Side-chain swaps in a minibinder against a GIY-YIG domain-containing protein

The target was a GIY-YIG domain-containing protein from Salinicoccus, possibly a single domain of it.

Target sequence: MARQLRSMNKQLDRVMKNFGKESKRIWKTGIESAEISPSIIKTSDGRRAVDHKDLDEKIQKQFKLSDDEALVGVYLIYKGSNLFYVGHSTNIARRLKRHFSKPFEKKPSKKEKQLKPFNGVLEKRNMSIVIYRITDEQNYMFRKRLEKIISYNYVPEYLKWAYGSGEDEDVRKQKIRTSHKRTTA

Starting binder sequence: MERVYRPRRRRDGEEVTAEFIRRDDGTYSVRARLGDKEVSKESSRKPDIVVFLLLSGILTDEEIREIEKP

In silico complex, binder last:
């Protein structure tokens, strides 16, 4: 039996413990969710980008935000039916704009290389974003737990790329360590 | 394939019901009820169903995992 599989199952059990009670506390005030599909435009250099004005307007309208109000919560980026990325943020619109920012230069920086898979999502024209508004600033750990629960169950495409390529400086350091310790499979 | 979750008595005596269906076309459907609260969700994306159930608070973590398993 693979040690990695057992370790992941134990971590999921721990992360999910008492999650339902905390979710009930947050759910009492109403859980807001929506799916948006931001417009994809061509920039002057011919690349595809997210229309930032359209993204802001869709988010503001869908969640009835005031002018300076930031959308806080957890978001799932889909490429068709496939889960590409799961994130959390205290300003989801800004975070999404950063994910899809134009970084392409002849010699991209390390951070720009980490954006490469997000550009692939733009190429497919089948992106959608599901957002769960979790507005309590004190609920940072709840948003982080939810992101982990989803990631452990469904392993987003971005994590598969980051783990397999080694270009990400190890968002999940323990996965690298377990690969060196598997000698008894 | 279709799955139906049987009612389970919880420690506080509350009864929960749930129906989870995976259709051949890859869509998922869930309907769950706890007392007066009933929720339903359909999606071609299984994570949408799971996150919806987690946030609704109607099912426990164990109940969601039991419904989710093949």
């Amino acid at each position: 039996m693979a040690r990695q599989l057992r370790s992941m199952n134990k971590q999921l059990d721990r992360v999910m413990k008492n999650f339902g009670k905390e979710s009930k506390r947050i759910w009492k005030t109403g859980i807001e969710s929506a799916e948006i599909s931001p417009s994809i435009i061509k920039t002057s250099d011919g690349r595809r980008a997210v229309d930032h004005k359209d993204l802001d307007e869709k988010i503001q309208k869908q969640f009835k935000l005031s002018d300076d109000e930031a959308l806080v919560g957890v978001y799932l980026i889909y490429k068709g039916s496939n889960l590409f990325y799961v994130g959390h943020s205290t300003n989801i619109a800004r975070r999404l704009k950063r994910h899809f920012s134009k970084p392409f230069e002849k010699k991209p920086s390390k951070k720009e290389k980490q954006l490469k898979p997000f550009n692939g999502v733009l190429e497919k024209r089948n992106m959608s974003i599901v957002i769960y508004r979790i507005t309590d600033e004190q609920n940072y750990m709840f948003r982080k737990r939810l992101e982990k629960i989803i990631s452990y169950n469904y392993v987003p495409e971005y994590l598969k790329w980051a783990y397999g390529s080694g270009e990400d400086e190890d968002v999940r350091k323990q996965k690298i360590r377990t690969s060196h310790k598997r000698t008894t499979a | 394939m279709e799955r139906v979750y049987r009612p389970r008595r919880r420690r506080d005596g509350e009864e929960v019901t749930a129906e989870f269906i995976r259709r051949d076309d890859g869509t998922y459907s869930v309907r769950a009820r706890l007392g007066d609260k009933e929720v339903s969700k359909e999606s071609s994306r299984k994570p949408d169903i799971v996150v919806f159930l987690l946030l609704s608070g109607i099912l426990t973590d164990e109940e969601i995992r039991e419904i989710e398993k093949p």

All structures and effects below were computed, and none was confirmed by experiment.

The first mutant carried Asp48Phe, and its predicted effect was strongly negative. In the starting design, which remained the reference, Asp48 of the binder's first helix hydrogen-bonded to and packed against target Tyr78. The mutant could not be placed reliably on the target, perhaps because a phenyl ring is bulky and cannot make that bond.

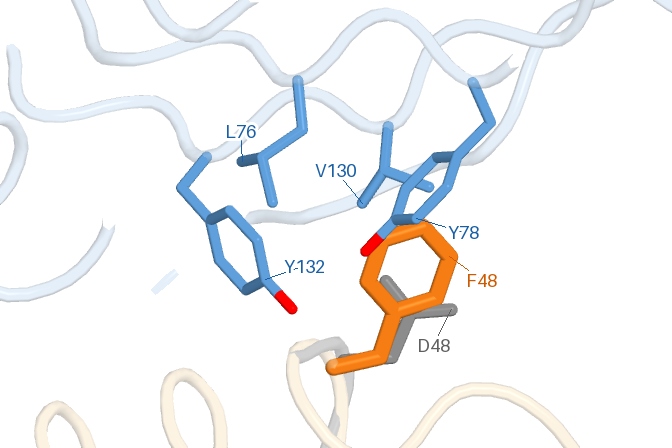
Asp48Phe overlaid on the reference pose near target Tyr78 and Val130, with the old side chain gray, the new one orange and target residues blue. The close-ups each come from a single predicted structure, whose polar contacts are dashed; the description keeps to bonds found in a majority of the models.

Pro47Glu, one position earlier, ranked much lower and gave no dependable binding mode. The proline had rested against target Tyr78 and Tyr154, an aromatic surface that probably suits a compact nonpolar ring better than a charged carboxylate.

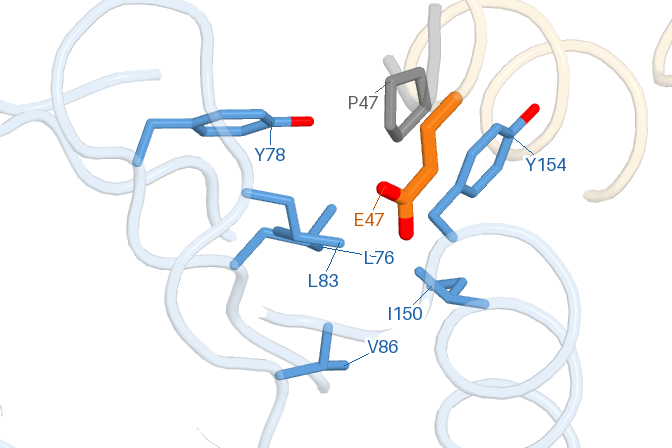
Pro47Glu overlaid on the reference pose near target Tyr78, Leu83 and Tyr154.

With Phe52Leu, also in the first helix, predicted affinity rose sharply. Phenylalanine had only grazed target Tyr132, whereas leucine packed against target Ile31. Binder Asp48, Val50 and Val51 also gained contacts with target Val130, Ile150 and Leu76, respectively, suggesting that the smaller side chain let the helix seat more closely. This mutant became the reference.

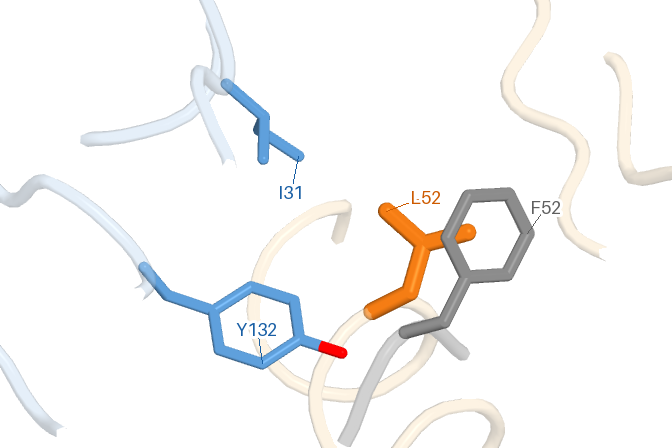
Phe52Leu with target Ile31 and Tyr132.

Glu68Asn, in the second helix, left predicted affinity essentially unchanged and was not kept. Glutamate had packed against and hydrogen-bonded to target Asn153, while asparagine bonded to both Asn153 and target Tyr154. Any benefit may have been offset at binder Asp48, which lost its packing on target Tyr78 and Val130 and a backbone hydrogen bond with target Tyr132.

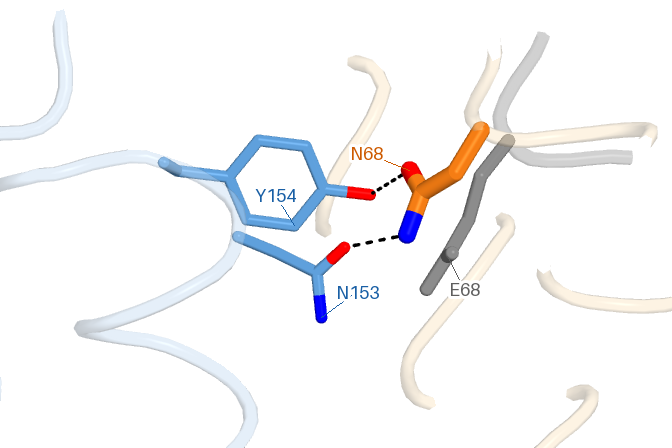
Glu68Asn with target Asn153 and Tyr154.

The mutant combining Pro47Leu, Asp48Tyr and Ser56Lys was far inferior by the score, and its placement was uncertain. In the reference, Pro47 lay against target Leu83 and Tyr154, Asp48 bonded to target Tyr78, and Ser56 touched target Trp27. All three replacements were larger, so crowding was plausible, but no single swap could be blamed.

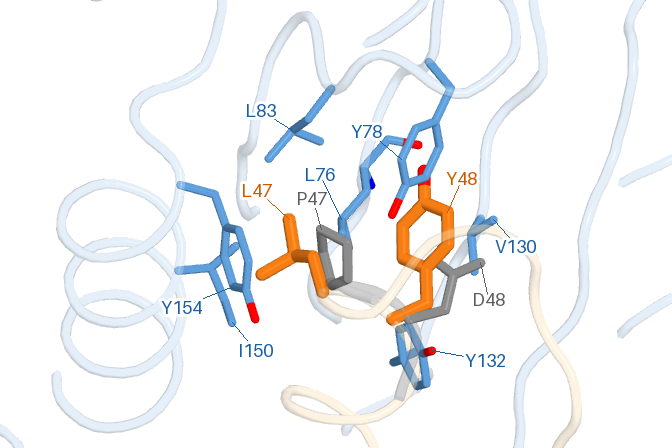
Asp48Tyr and Pro47Leu overlaid on the reference pose near target Tyr78, Leu83, Val130 and Tyr154.

Lys41Glu, in the binder's fourth strand, was expected to reduce affinity greatly. No reliable complex emerged, although the lysine had only brushed target Ser33 and Tyr132. Those contacts did not explain the loss; the charge reversal may have disturbed the binder itself or its attraction to the target.

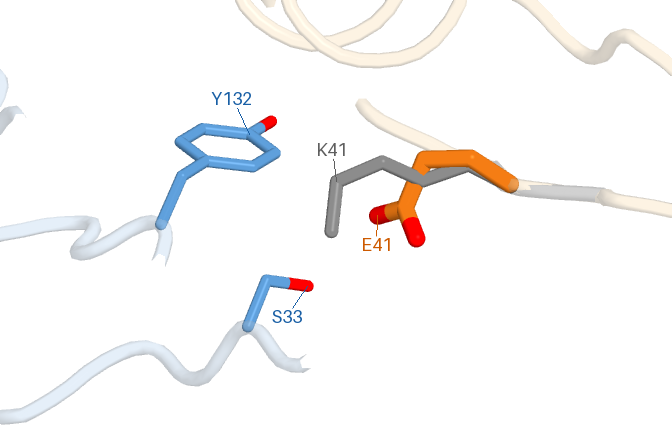
Lys41Glu overlaid on the reference pose near target Ser33 and Tyr132.

Arg11Glu, Glu38Met and Asp61Ser together ranked lower than the reference. The loop swap at 11 removed a positive charge near target Lys24, but neither Glu11 nor Met38, whose predecessor had skimmed target Trp27, made a lasting contact. Ser61, in the second helix, kept the packing on target Met16 and added a hydrogen bond to its backbone. Meanwhile binder Val50, Val51 and Leu54 lost contact with target Ile150, Leu146 and Met16, respectively, which may have outweighed the polar gains.

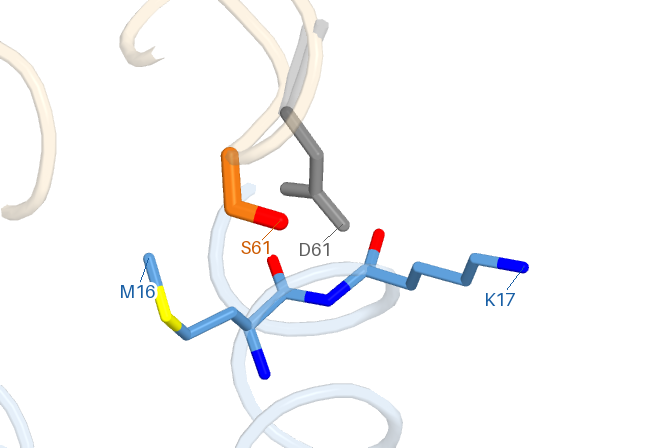
Asp61Ser with target Met16 and Lys17.

For Glu68Ile the predicted effect was positive, and this mutant took over as the reference. Isoleucine still packed against target Asn153 but gave up the hydrogen bond, while binder Lys46 and Leu54 lost contact with target Tyr154 and Met16, respectively. The contacts offered no clear reason for the gain. Since uncharged asparagine had made no difference here, nonpolar bulk may have mattered more than removing the charge.

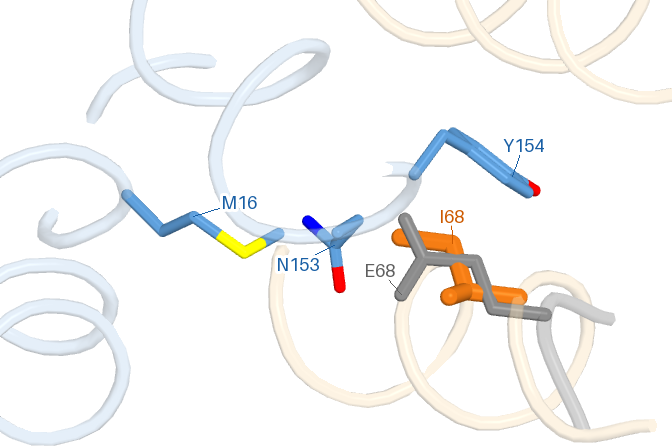
Glu68Ile with target Met16, Asn153 and Tyr154.

Predicted affinity fell steeply with Leu52Phe, Leu55Phe and Ile68Leu. Phe52 gave up target Ile31 for a glancing contact with target Tyr132, and Leu68 stayed on target Asn153. Phe55 kept leucine's hydrophobic partners on the target, Ile31, Tyr132, Ile134, Phe142 and Leu146, and added Ile26. However, binder Val50 and Leu54 came off target Ile150 and Ile149, as though the rings had shifted the helix. Undoing the favorable swap at 52 could alone have accounted for much of the drop.

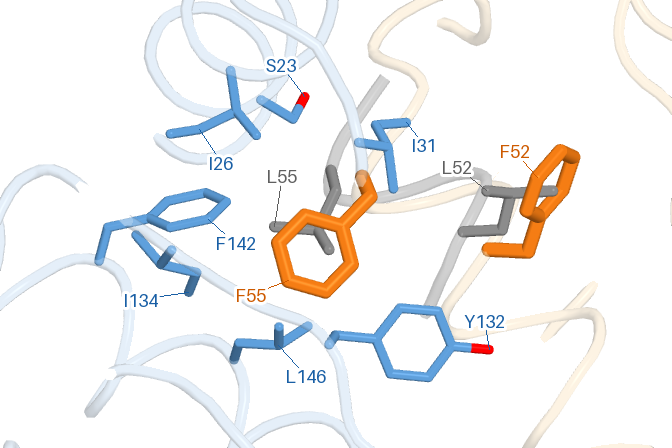
Leu55Phe and Leu52Phe with target Ile26, Ile31, Tyr132 and Phe142.

A mutant with Lys41Val, Asp48Ser and Val51Ala ranked far lower, with no trustworthy pose. Val51 had sat among target Leu76, Tyr132, Leu146 and Ile150, where alanine would probably leave a cavity. Serine may have been too short to reach target Tyr78, and the lightly contacting Lys41 was replaced too, so the causes could not be separated.

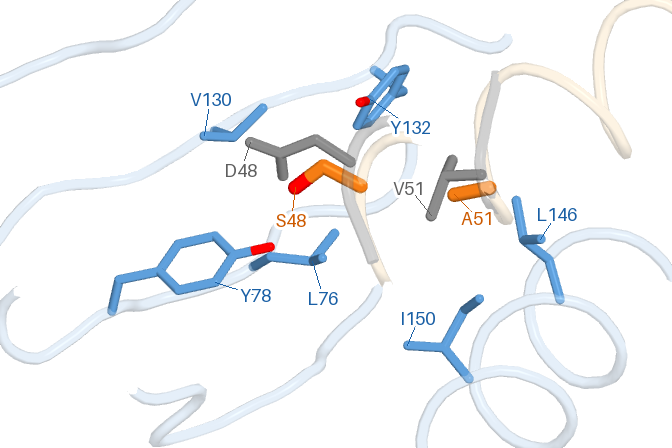
Asp48Ser and Val51Ala overlaid on the reference pose near target Leu76, Tyr78, Leu146 and Ile150.

The joint predicted effect of Pro47Val, Asp48Leu and Leu55Ala was severely negative, and the binding mode was unresolved. The swaps replaced the proline against target Tyr154, removed the polar partner of target Tyr78, and shortened the side chain that had filled the patch around target Phe142 and Leu146. Any of these could have contributed.

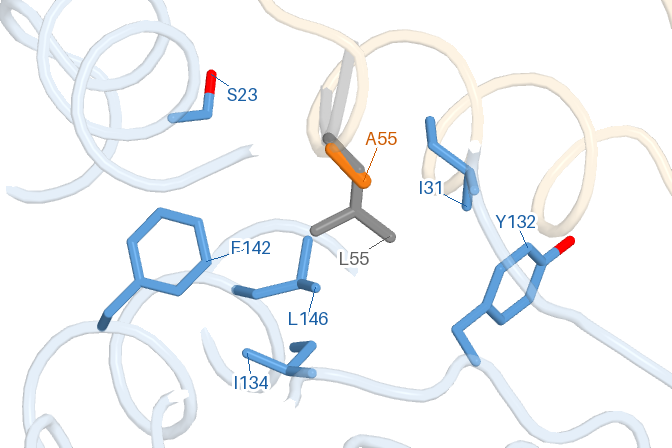
Leu55Ala overlaid on the reference pose near target Ile31, Ile134, Phe142 and Leu146.

Arg45Val, in the loop before the first helix, was much inferior by the score. The arginine had formed a salt bridge with target Glu35, packed against target Tyr78, and hydrogen-bonded to target Ser128 and the backbone of target Gly80. A short nonpolar side chain cannot supply that network, which likely explained why no convincing complex was found.

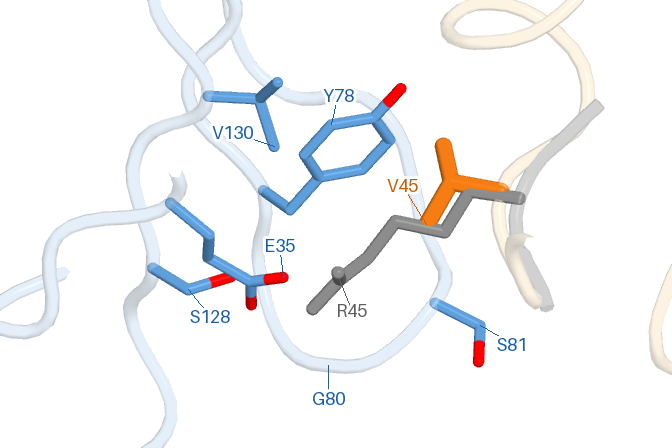
Arg45Val overlaid on the reference pose near target Glu35, Tyr78, Gly80 and Ser128.

Lys37Phe, Leu52Phe and Arg65Ala were expected to reduce affinity substantially. Phe37, in the fourth strand, still lay against target Trp27, and this time Phe52 retained target Ile31. In the second helix, Ala65 touched target Leu5 but lost arginine's salt bridge to target Asp13 and its packing on target Met16, while binder Ile68 left target Asn153. That helix may have lost an anchor, though the return of Phe52 confounded this reading.

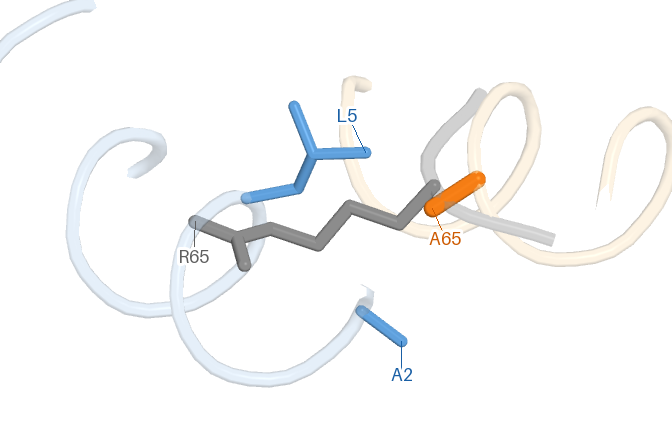
Arg65Ala, with the earlier binder overlaid on the new pose, near target Ala2 and Leu5.

Arg45Glu lowered predicted affinity drastically and yielded no credible placement. Like valine, glutamate could not reproduce arginine's bonding network, and it would probably also repel target Glu35.

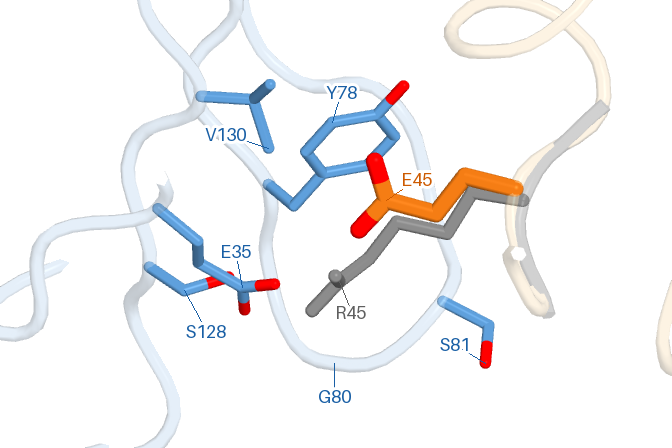
Arg45Glu overlaid on the reference pose near target Glu35, Gly80 and Ser128.

The mutant with Lys37Arg, Asp48Asn and Pro70Ile ranked higher and became the reference. Where lysine had only packed against target Trp27, Arg37 packed against both Trp27 and target Lys24 and hydrogen-bonded to their backbones. Asn48, close to aspartate in size and shape, preserved the contacts with target Tyr78, Val130 and Tyr132. Neither residue at position 70 engaged the target consistently. Arginine's new bonds were a plausible source of the gain, but no swap was tested alone.

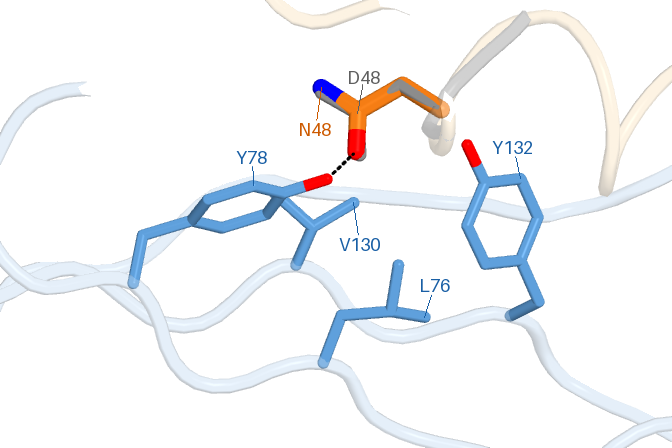
Asp48Asn with target Leu76, Tyr78, Val130 and Tyr132.

That mutant was the best design overall, carrying Lys37Arg, Asp48Asn, Phe52Leu, Glu68Ile and Pro70Ile. It ranked far above the start, and its interface was predicted with confidence.

Final binder sequence: MERVYRPRRRRDGEEVTAEFIRRDDGTYSVRARLGDREVSKESSRKPNIVVLLLLSGILTDEEIREIIKI

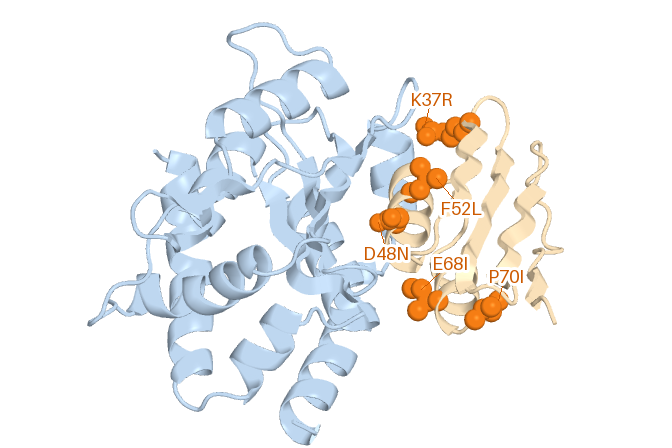
The final complex, with the target pale blue, the binder pale orange and the side chains that differ from the start as orange spheres.

For this target, the predictions favor a binder helix that lays aliphatic side chains, Val50, Val51, Leu52, Leu54 and Leu55, across the hydrophobic surface including target Ile31, Tyr132, Phe142, Leu146 and Ile150. Around target Tyr78 they favor arginine at binder position 45, reaching target Glu35, proline at 47, and aspartate or asparagine at 48. Isoleucine is preferred at 68, beside target Asn153. With less direct evidence, they support arginine at 37 for the target backbone at Lys24 and Trp27, and at 65 for target Asp13. They disfavor phenylalanine at 48 or 52 and glutamate at 41, 45 or 47, and, from combined swaps only, alanine at 51 or 55.